Q: What surface of the target does the binder cover?

A: The target is a DUF4398 domain-containing protein, and the 68-residue minibinder lies across several of its helices and adjoining loops, a surface mixing hydrophobic, polar and charged side chains. All structures and binding effects here are model predictions, so experiments might show something different.

Q: The target sequence is: MPRLSCALIPLTLVMVLTGCQSNEAFQASLRSASNDISNGRLDSARLTLNEANSLASGAVEHQKVADLNAVINGAEAMIDGRPEAAASAWSSVKDSRLRQQIEHEAEVMGINLKSNHQEDAR

The starting binder is: MERRFELSPRDRERLRRNPRFREAAASTRSPEEFARVLAAILGLPLARQPGFPEQARRFWEEWRRAAR

The predicted pose of the binder on its target:
């Protein structure tokens, strides 16, 4: 115990700091992009997501970025008056909580996410 | 963290070309009606954002000027 015989920092704290440092920057970027989306700043959100993607270190983090880009794509499709394209973009979202929120908003707007293709056959 | 509902000029122009938005917006008679049309198109809970009524009113004023 070189400098502090009984004040050793638990290895958990060191590992938490190391993980939190990378995760914190990524999570901050996701929160910033989510805030931009909620306030209609879709162009700013895309730029922030590009930064988040460069900070992402694995498939899970890349998928979170892809999910938020899909939310933006659907919002832009609605702005362009293309609700079928919006439904397609939003149907690609994988995160279960985000998917539930989108499904609720889509029902309010009268947009059916992929599950209504059988109605086309009728 | 500031409330800053704001549509970019690019997105406002895209809305001006959106046939569904143009039809619904043409029937609005107040900034409050226009804000509801805008919220319905955007599909987010934007009406609860602190800056939404202000930005919707500004867009409605621009819309009315362009319509003259």
């Amino acid at each position: 115990m070189p400098r502090l015989s009984c004040a050793l920092i638990p290895l958990t704290l060191v590992m938490v700091l190391t993980g939190c440092q990378s995760n914190e920057a990524f999570q901050a970027s996701l929160r910033s992009a989510s805030n931009d989306i909620s306030n209609g700043r879709l162009d700013s959100a895309r730029l922030t997501l590009n930064e988040a993607n460069s900070l992402a270190s694995g498939a899970v983090e890349h998928q979170k970025v892809a999910d938020l880009n899909a939310v933006i794509n659907g919002a832009e499709a609605m702005i362009d008056g293309r609700p079928e394209a919006a439904a397609s973009a939003w149907s690609s979202v994988k995160d279960s909580r985000l998917r539930q929120q989108i499904e609720h908003e889509a029902e309010v707007m009268g947009i059916n996410l992929k599950s209504n293709h059988q109605e086309d056959a009728r | 963290m500031e409330r800053r509902f704001e549509l970019s000029p690019r997105d406002r122009e895209r809305l001006r070309r959106n046939p569904r938005f143009r039809e619904a917006a043409a029937s609005t008679r107040s900034p409050e009606e226009f804000a509801r049309v805008l919220a319905a198109i955007l599909g987010l809970p934007l009406a609860r954002q602190p800056g939404f009524p202000e930005q919707a009113r500004r867009f409605w004023e621009e819309w009315r000027r362009a319509a003259r």

Each round alters the parent, the best design so far. What happens with the binder substitutions Phe5Asn and Glu6Gln?

A: The variant ranks lower and is dropped. In the parent, both loop residues hydrogen bond through their backbones to target Asn39, and Phe5 also rests against it. The variant cannot be placed reliably on the target. Losing the aromatic ring may unsettle the loop, but the two effects cannot be separated.

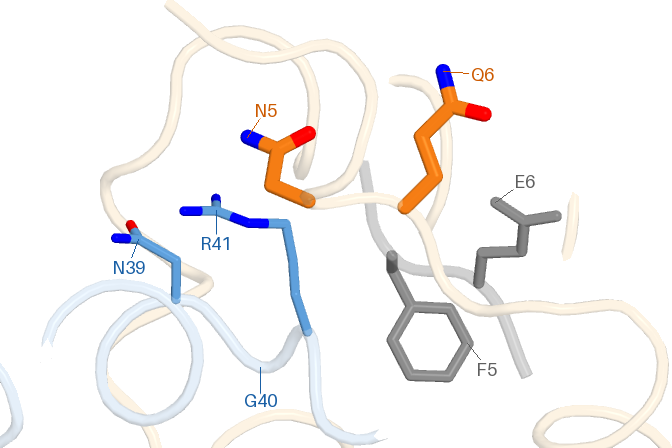
Phe5Asn and Glu6Gln near target Asn39, Gly40 and Arg41, with old side chains gray, new ones orange and target residues blue. In every panel, a dashed line is a polar contact in that particular model; the description keeps to bonds found in a majority of the models.

Q: What about Leu42Tyr and Leu44His?

A: Predicted binding is much stronger, and this becomes the parent. Tyr42, in helix 3, lies against target Ile79 as leucine did. His44, in helix 4, reaches target Val108, whereas Leu44 had no consistent contact. Binder Ile41 also gains contact with Ile79, while binder Asn18 loses its hydrogen bond to the target's Met78 backbone. Together, the substitutions probably cover more hydrophobic surface.

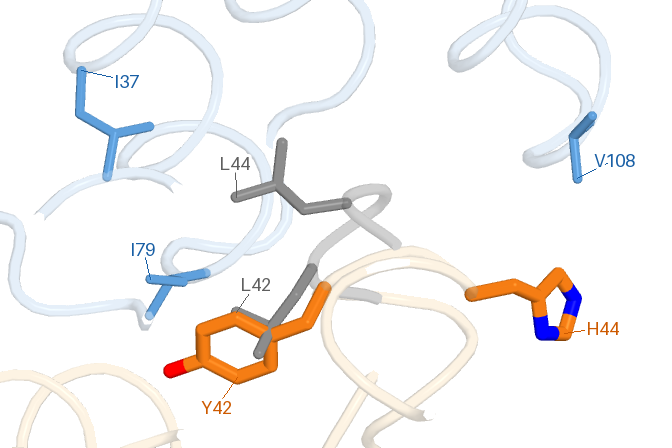
Leu42Tyr and Leu44His with target Ile37, Ile79 and Val108.

Q: How do Arg4His, Arg20Tyr and Ile41Leu fare?

A: They rank far lower, so the parent stays. There, the backbone of loop residue Arg4 bonds to target Asn39, Arg20 in helix 2 touches target Pro83, and Ile41 sits against target Met78 and Ile79. No dependable arrangement emerges for the variant, leaving it unclear which substitution does the damage.

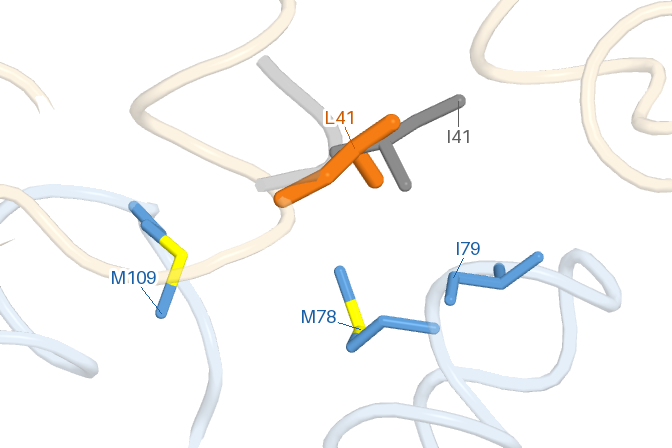
Ile41Leu with target Met78, Ile79 and Met109.

Q: And Leu15Tyr with Pro45Tyr?

A: The pair is predicted to diminish binding sharply and is discarded. In the parent, Leu15 in helix 1 meets target Ile79, and Pro45 in helix 4 meets target Glu105. Bulky rings might crowd either site, although the variant's placement is too uncertain to tell.

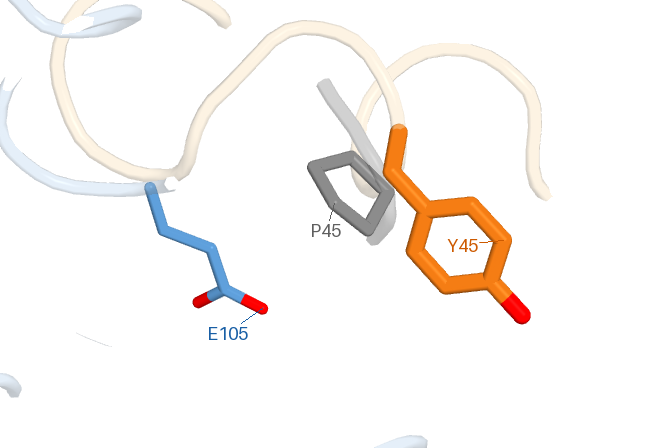
Pro45Tyr, laid onto the parent's pose, beside target Glu105.

Q: What does Glu6Lys do alone?

A: Predicted binding is weaker, so glutamate stays. Lysine keeps the backbone hydrogen bond with target Asn39 but loses glutamate's packing and salt bridge with target Arg41, though binder Asn18 regains its bond to target Met78. A likely cost is putting a positive charge beside the positive arginine.

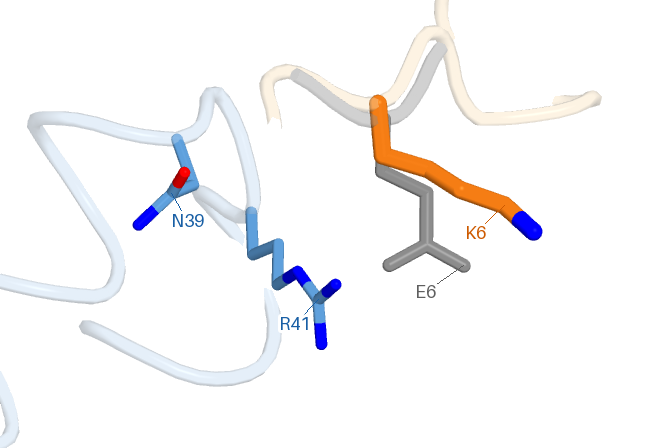
Glu6Lys with target Asn39 and Arg41.

Q: What comes of His44Pro, Leu46Met and Gln49Ala?

A: This design ranks far higher and takes over as parent. Pro44 keeps the contact with target Val108. In helix 4, Met46 lies against target Ile37 and Ser38, where leucine met Ser38 and Asn39. Loop position 49 only grazes the target before and after. Elsewhere, binder Glu2 gains backbone hydrogen bonds to target Asn35 and Arg41, and binder Asn18 recovers its bond to target Met78. Flexible methionine may reach hydrophobic surface more easily, and proline may stiffen the start of helix 4, but no substitution can be credited individually.

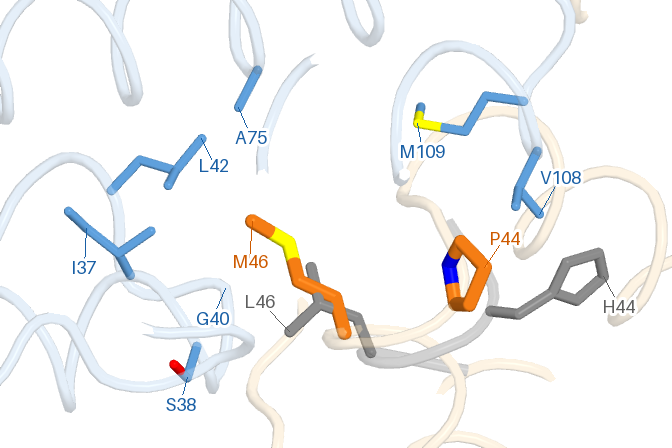
Leu46Met and His44Pro with target residues including Ile37, Ser38 and Val108.

Q: How does Ile41Val compare?

A: It ranks about level and is not adopted. Valine, one carbon smaller and also branched near the backbone, still touches target Met78 and Ile79, which seems sufficient. A salt bridge from binder Arg20 to target Glu84 disappears without evident cost.

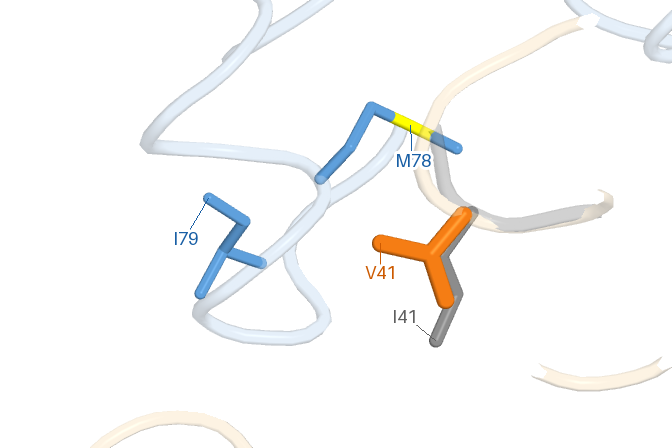
Ile41Val with target Met78 and Ile79.

Q: What happens with Glu2Asp, Glu6Ala and Arg10Glu?

A: Predicted binding is far weaker, and the parent is kept. In it, the backbone of loop residue Glu2 bonds to target Asn35, Asn39 and Arg41, Glu6 forms a salt bridge with target Arg41, and Arg10 in helix 1 forms one with target Asp43. The variant has no trustworthy placement. Glu10 might repel Asp43, though the other substitutions could contribute.

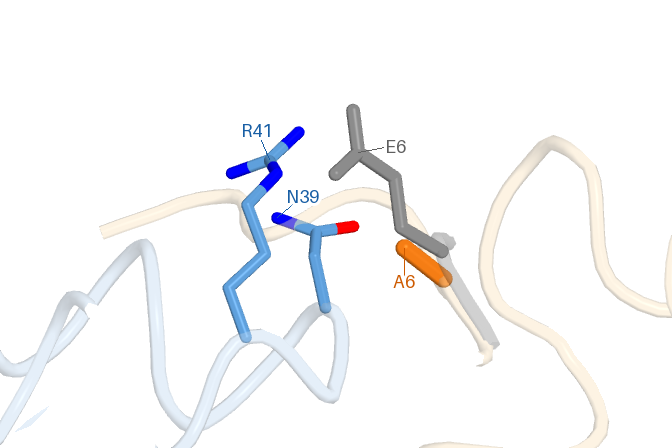
Glu6Ala, laid onto the parent's pose, with target Asn39 and Arg41.

Q: What is the effect of Pro45Ser?

A: It is predicted to boost binding and is carried forward. Proline simply rests against target Glu105, whereas serine hydrogen bonds to it through both backbone and side chain. Proline lacks a backbone NH, so supplying one plausibly suits the carboxylate. Binder Pro44 now touches Glu105 too, while binder Arg20 loses its salt bridge with target Glu84.

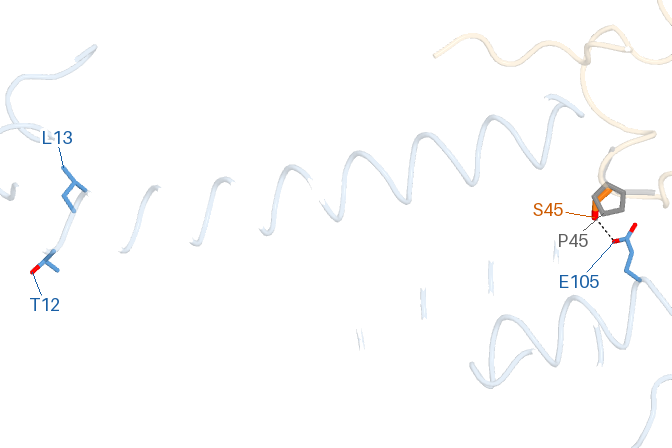
Pro45Ser with target Glu105, Thr12 and Leu13.

Q: And Ile41Val on this new parent?

A: Predicted binding is again essentially unchanged, so isoleucine remains. Either side chain meets target Met78 and Ile79, suggesting that the extra carbon adds little.

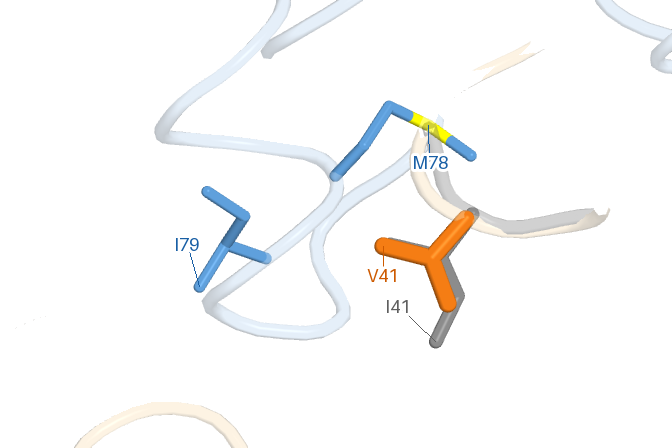
Ile41Val beside target Met78 and Ile79.

Q: How does Glu6Gly fare?

A: It ranks about the same and is not kept. Glycine gives up the packing against target Arg41 but preserves the backbone bond with target Asn39. Binder Glu2 now touches Arg41, and binder Ala49 touches Asn39, perhaps compensating. The glutamate side chain appears dispensable here, which fits the idea that lysine's trouble is its positive charge.

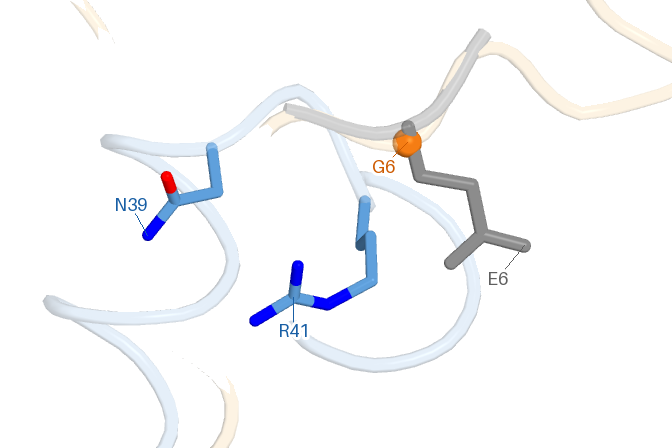
Glu6Gly with target Asn39 and Arg41.

Q: What about Phe5Val?

A: This is predicted to diminish binding greatly, so phenylalanine stays. Its ring lies over target Asn39 and Gly40, while valine only brushes target Asn39 and Arg41. Binder Met46 leaves target Ile37 and picks up Asn39 and Gly40, and binder Glu2 loses its backbone bond to Arg41. A broad, flat ring probably covers the exposed backbone around the glycine and steadies the binder's loop as shorter side chains cannot.

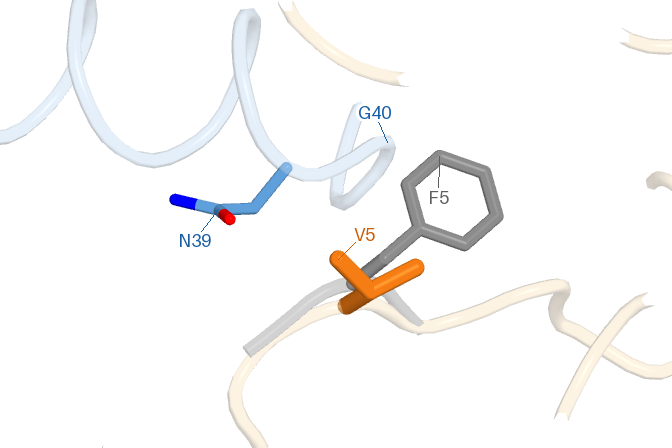
Phe5Val with target Asn39 and Gly40.

Q: What does Arg3Glu do?

A: Predicted binding holds steady, and the parent is retained. Both residues merely skim target Asn35 and Asn39, so charge at this loop position seems to matter little.

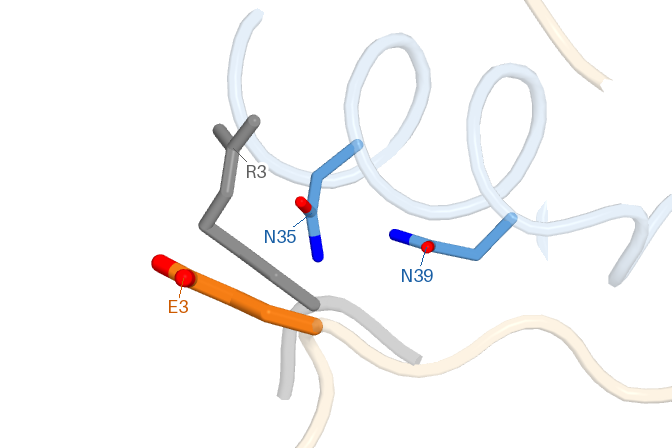
Arg3Glu with target Asn35 and Asn39.

Q: And Arg14Ile together with Ile41Tyr?

A: The variant ranks far lower and is set aside. In the parent, Arg14 in helix 1 lies along target Glu76 and Ile79 and forms salt bridges with target Glu76 and Asp80. Isoleucine cannot pair with those acids, and tyrosine may be too large for the place Ile41 fills against target Met78 and Ile79. With the variant's position unresolved, either explanation remains possible.

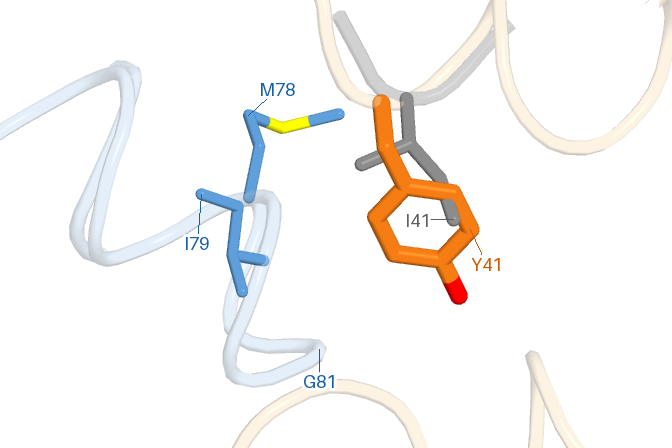
Ile41Tyr, laid onto the parent's pose, with target Met78, Ile79 and Gly81.

Q: What comes of Arg10Thr, Leu15Tyr and Tyr42Leu?

A: Predicted binding is much weaker, and none is adopted. The binder shifts on the target. Thr10 hardly reaches target Asp43, so the salt bridge is gone. Tyr15 still meets target Ile79, but Leu42 keeps little of tyrosine's contact with it. Binder Glu2 and Asn18 lose hydrogen bonds to target Arg41 and Met78, respectively, and binder Arg20 leaves target Gly81. Losses this widespread cannot be pinned on one substitution.

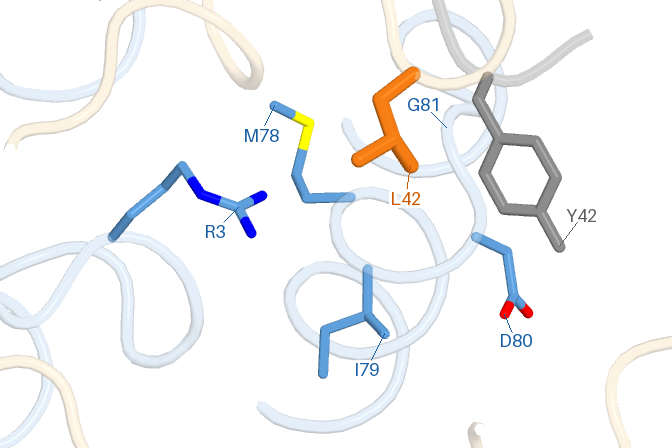
Tyr42Leu with target residues including Met78, Ile79 and Asp80.

Q: How do Ser45Asn and Met46Tyr compare?

A: They rank roughly even with the parent, which stays. Asn45 keeps the backbone bond to target Glu105 but lacks serine's side-chain bond. Tyr46 still covers target Ile37 and Ser38, adding contact with target Gly40 and a hydrogen bond to the Ile37 backbone. Meanwhile, binder Glu2 and Arg4 lose backbone bonds to target Arg41, and binder Arg20 loses touch with target Gly81. The gains and losses may cancel.

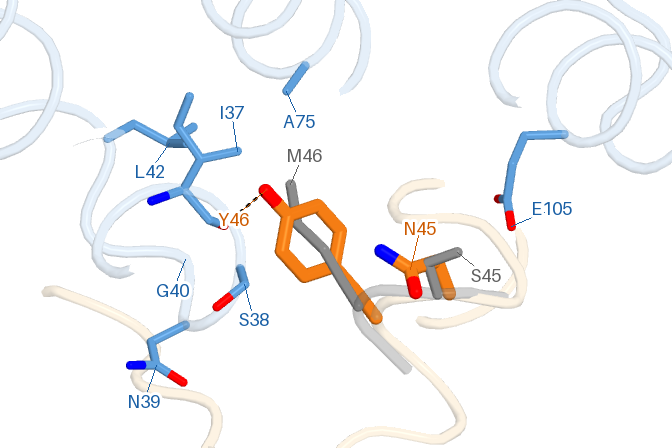
Met46Tyr and Ser45Asn with target residues including Ile37, Ser38, Gly40 and Glu105.

Q: Which design is best overall?

A: The one from the Pro45Ser round, which ranks far higher than the start. It carries Leu42Tyr, Leu44Pro, Pro45Ser, Leu46Met and Gln49Ala, and its interface is predicted with confidence.

Its sequence is: MERRFELSPRDRERLRRNPRFREAAASTRSPEEFARVLAAIYGPSMARAPGFPEQARRFWEEWRRAAR

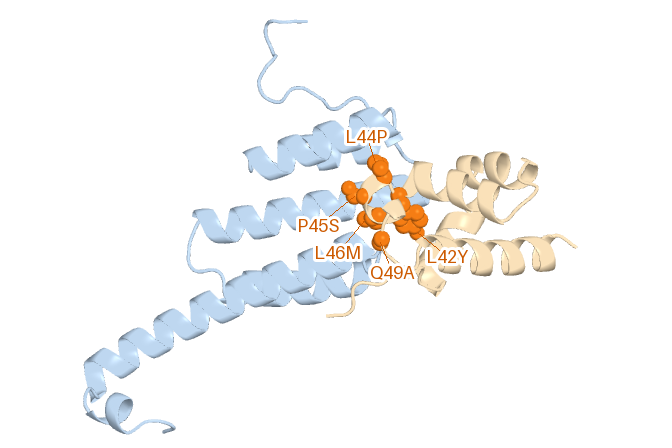
The whole final complex, with the target pale blue, the binder pale orange and side chains that differ from the start as orange spheres.

Q: So what does this target want from a binder?

A: The predictions favor enclosing target Ile79 with binder Leu15, Tyr42 and an isoleucine or valine at 41. Around that center, binder Arg10 pairs with target Asp43, binder Arg14 pairs with target Glu76 and Asp80, and binder Asn18 bonds to the target backbone. They also favor an aromatic ring at binder position 5 over target Asn39 and Gly40, flanked by backbone hydrogen bonds, and a small hydrogen bond donor at 45 facing target Glu105. Binder Pro44 and Met46 cover target Val108 and Ile37, though their benefit appears only as part of a combined change.

The predictions disfavor shrinking binder Phe5 or placing a positive charge at 6, while tolerating glycine at 6 and glutamate at 3. Replacing binder Arg10 or Arg14, or putting tyrosine at 15 or 41, also looks risky, although those substitutions always come with others that could share the blame.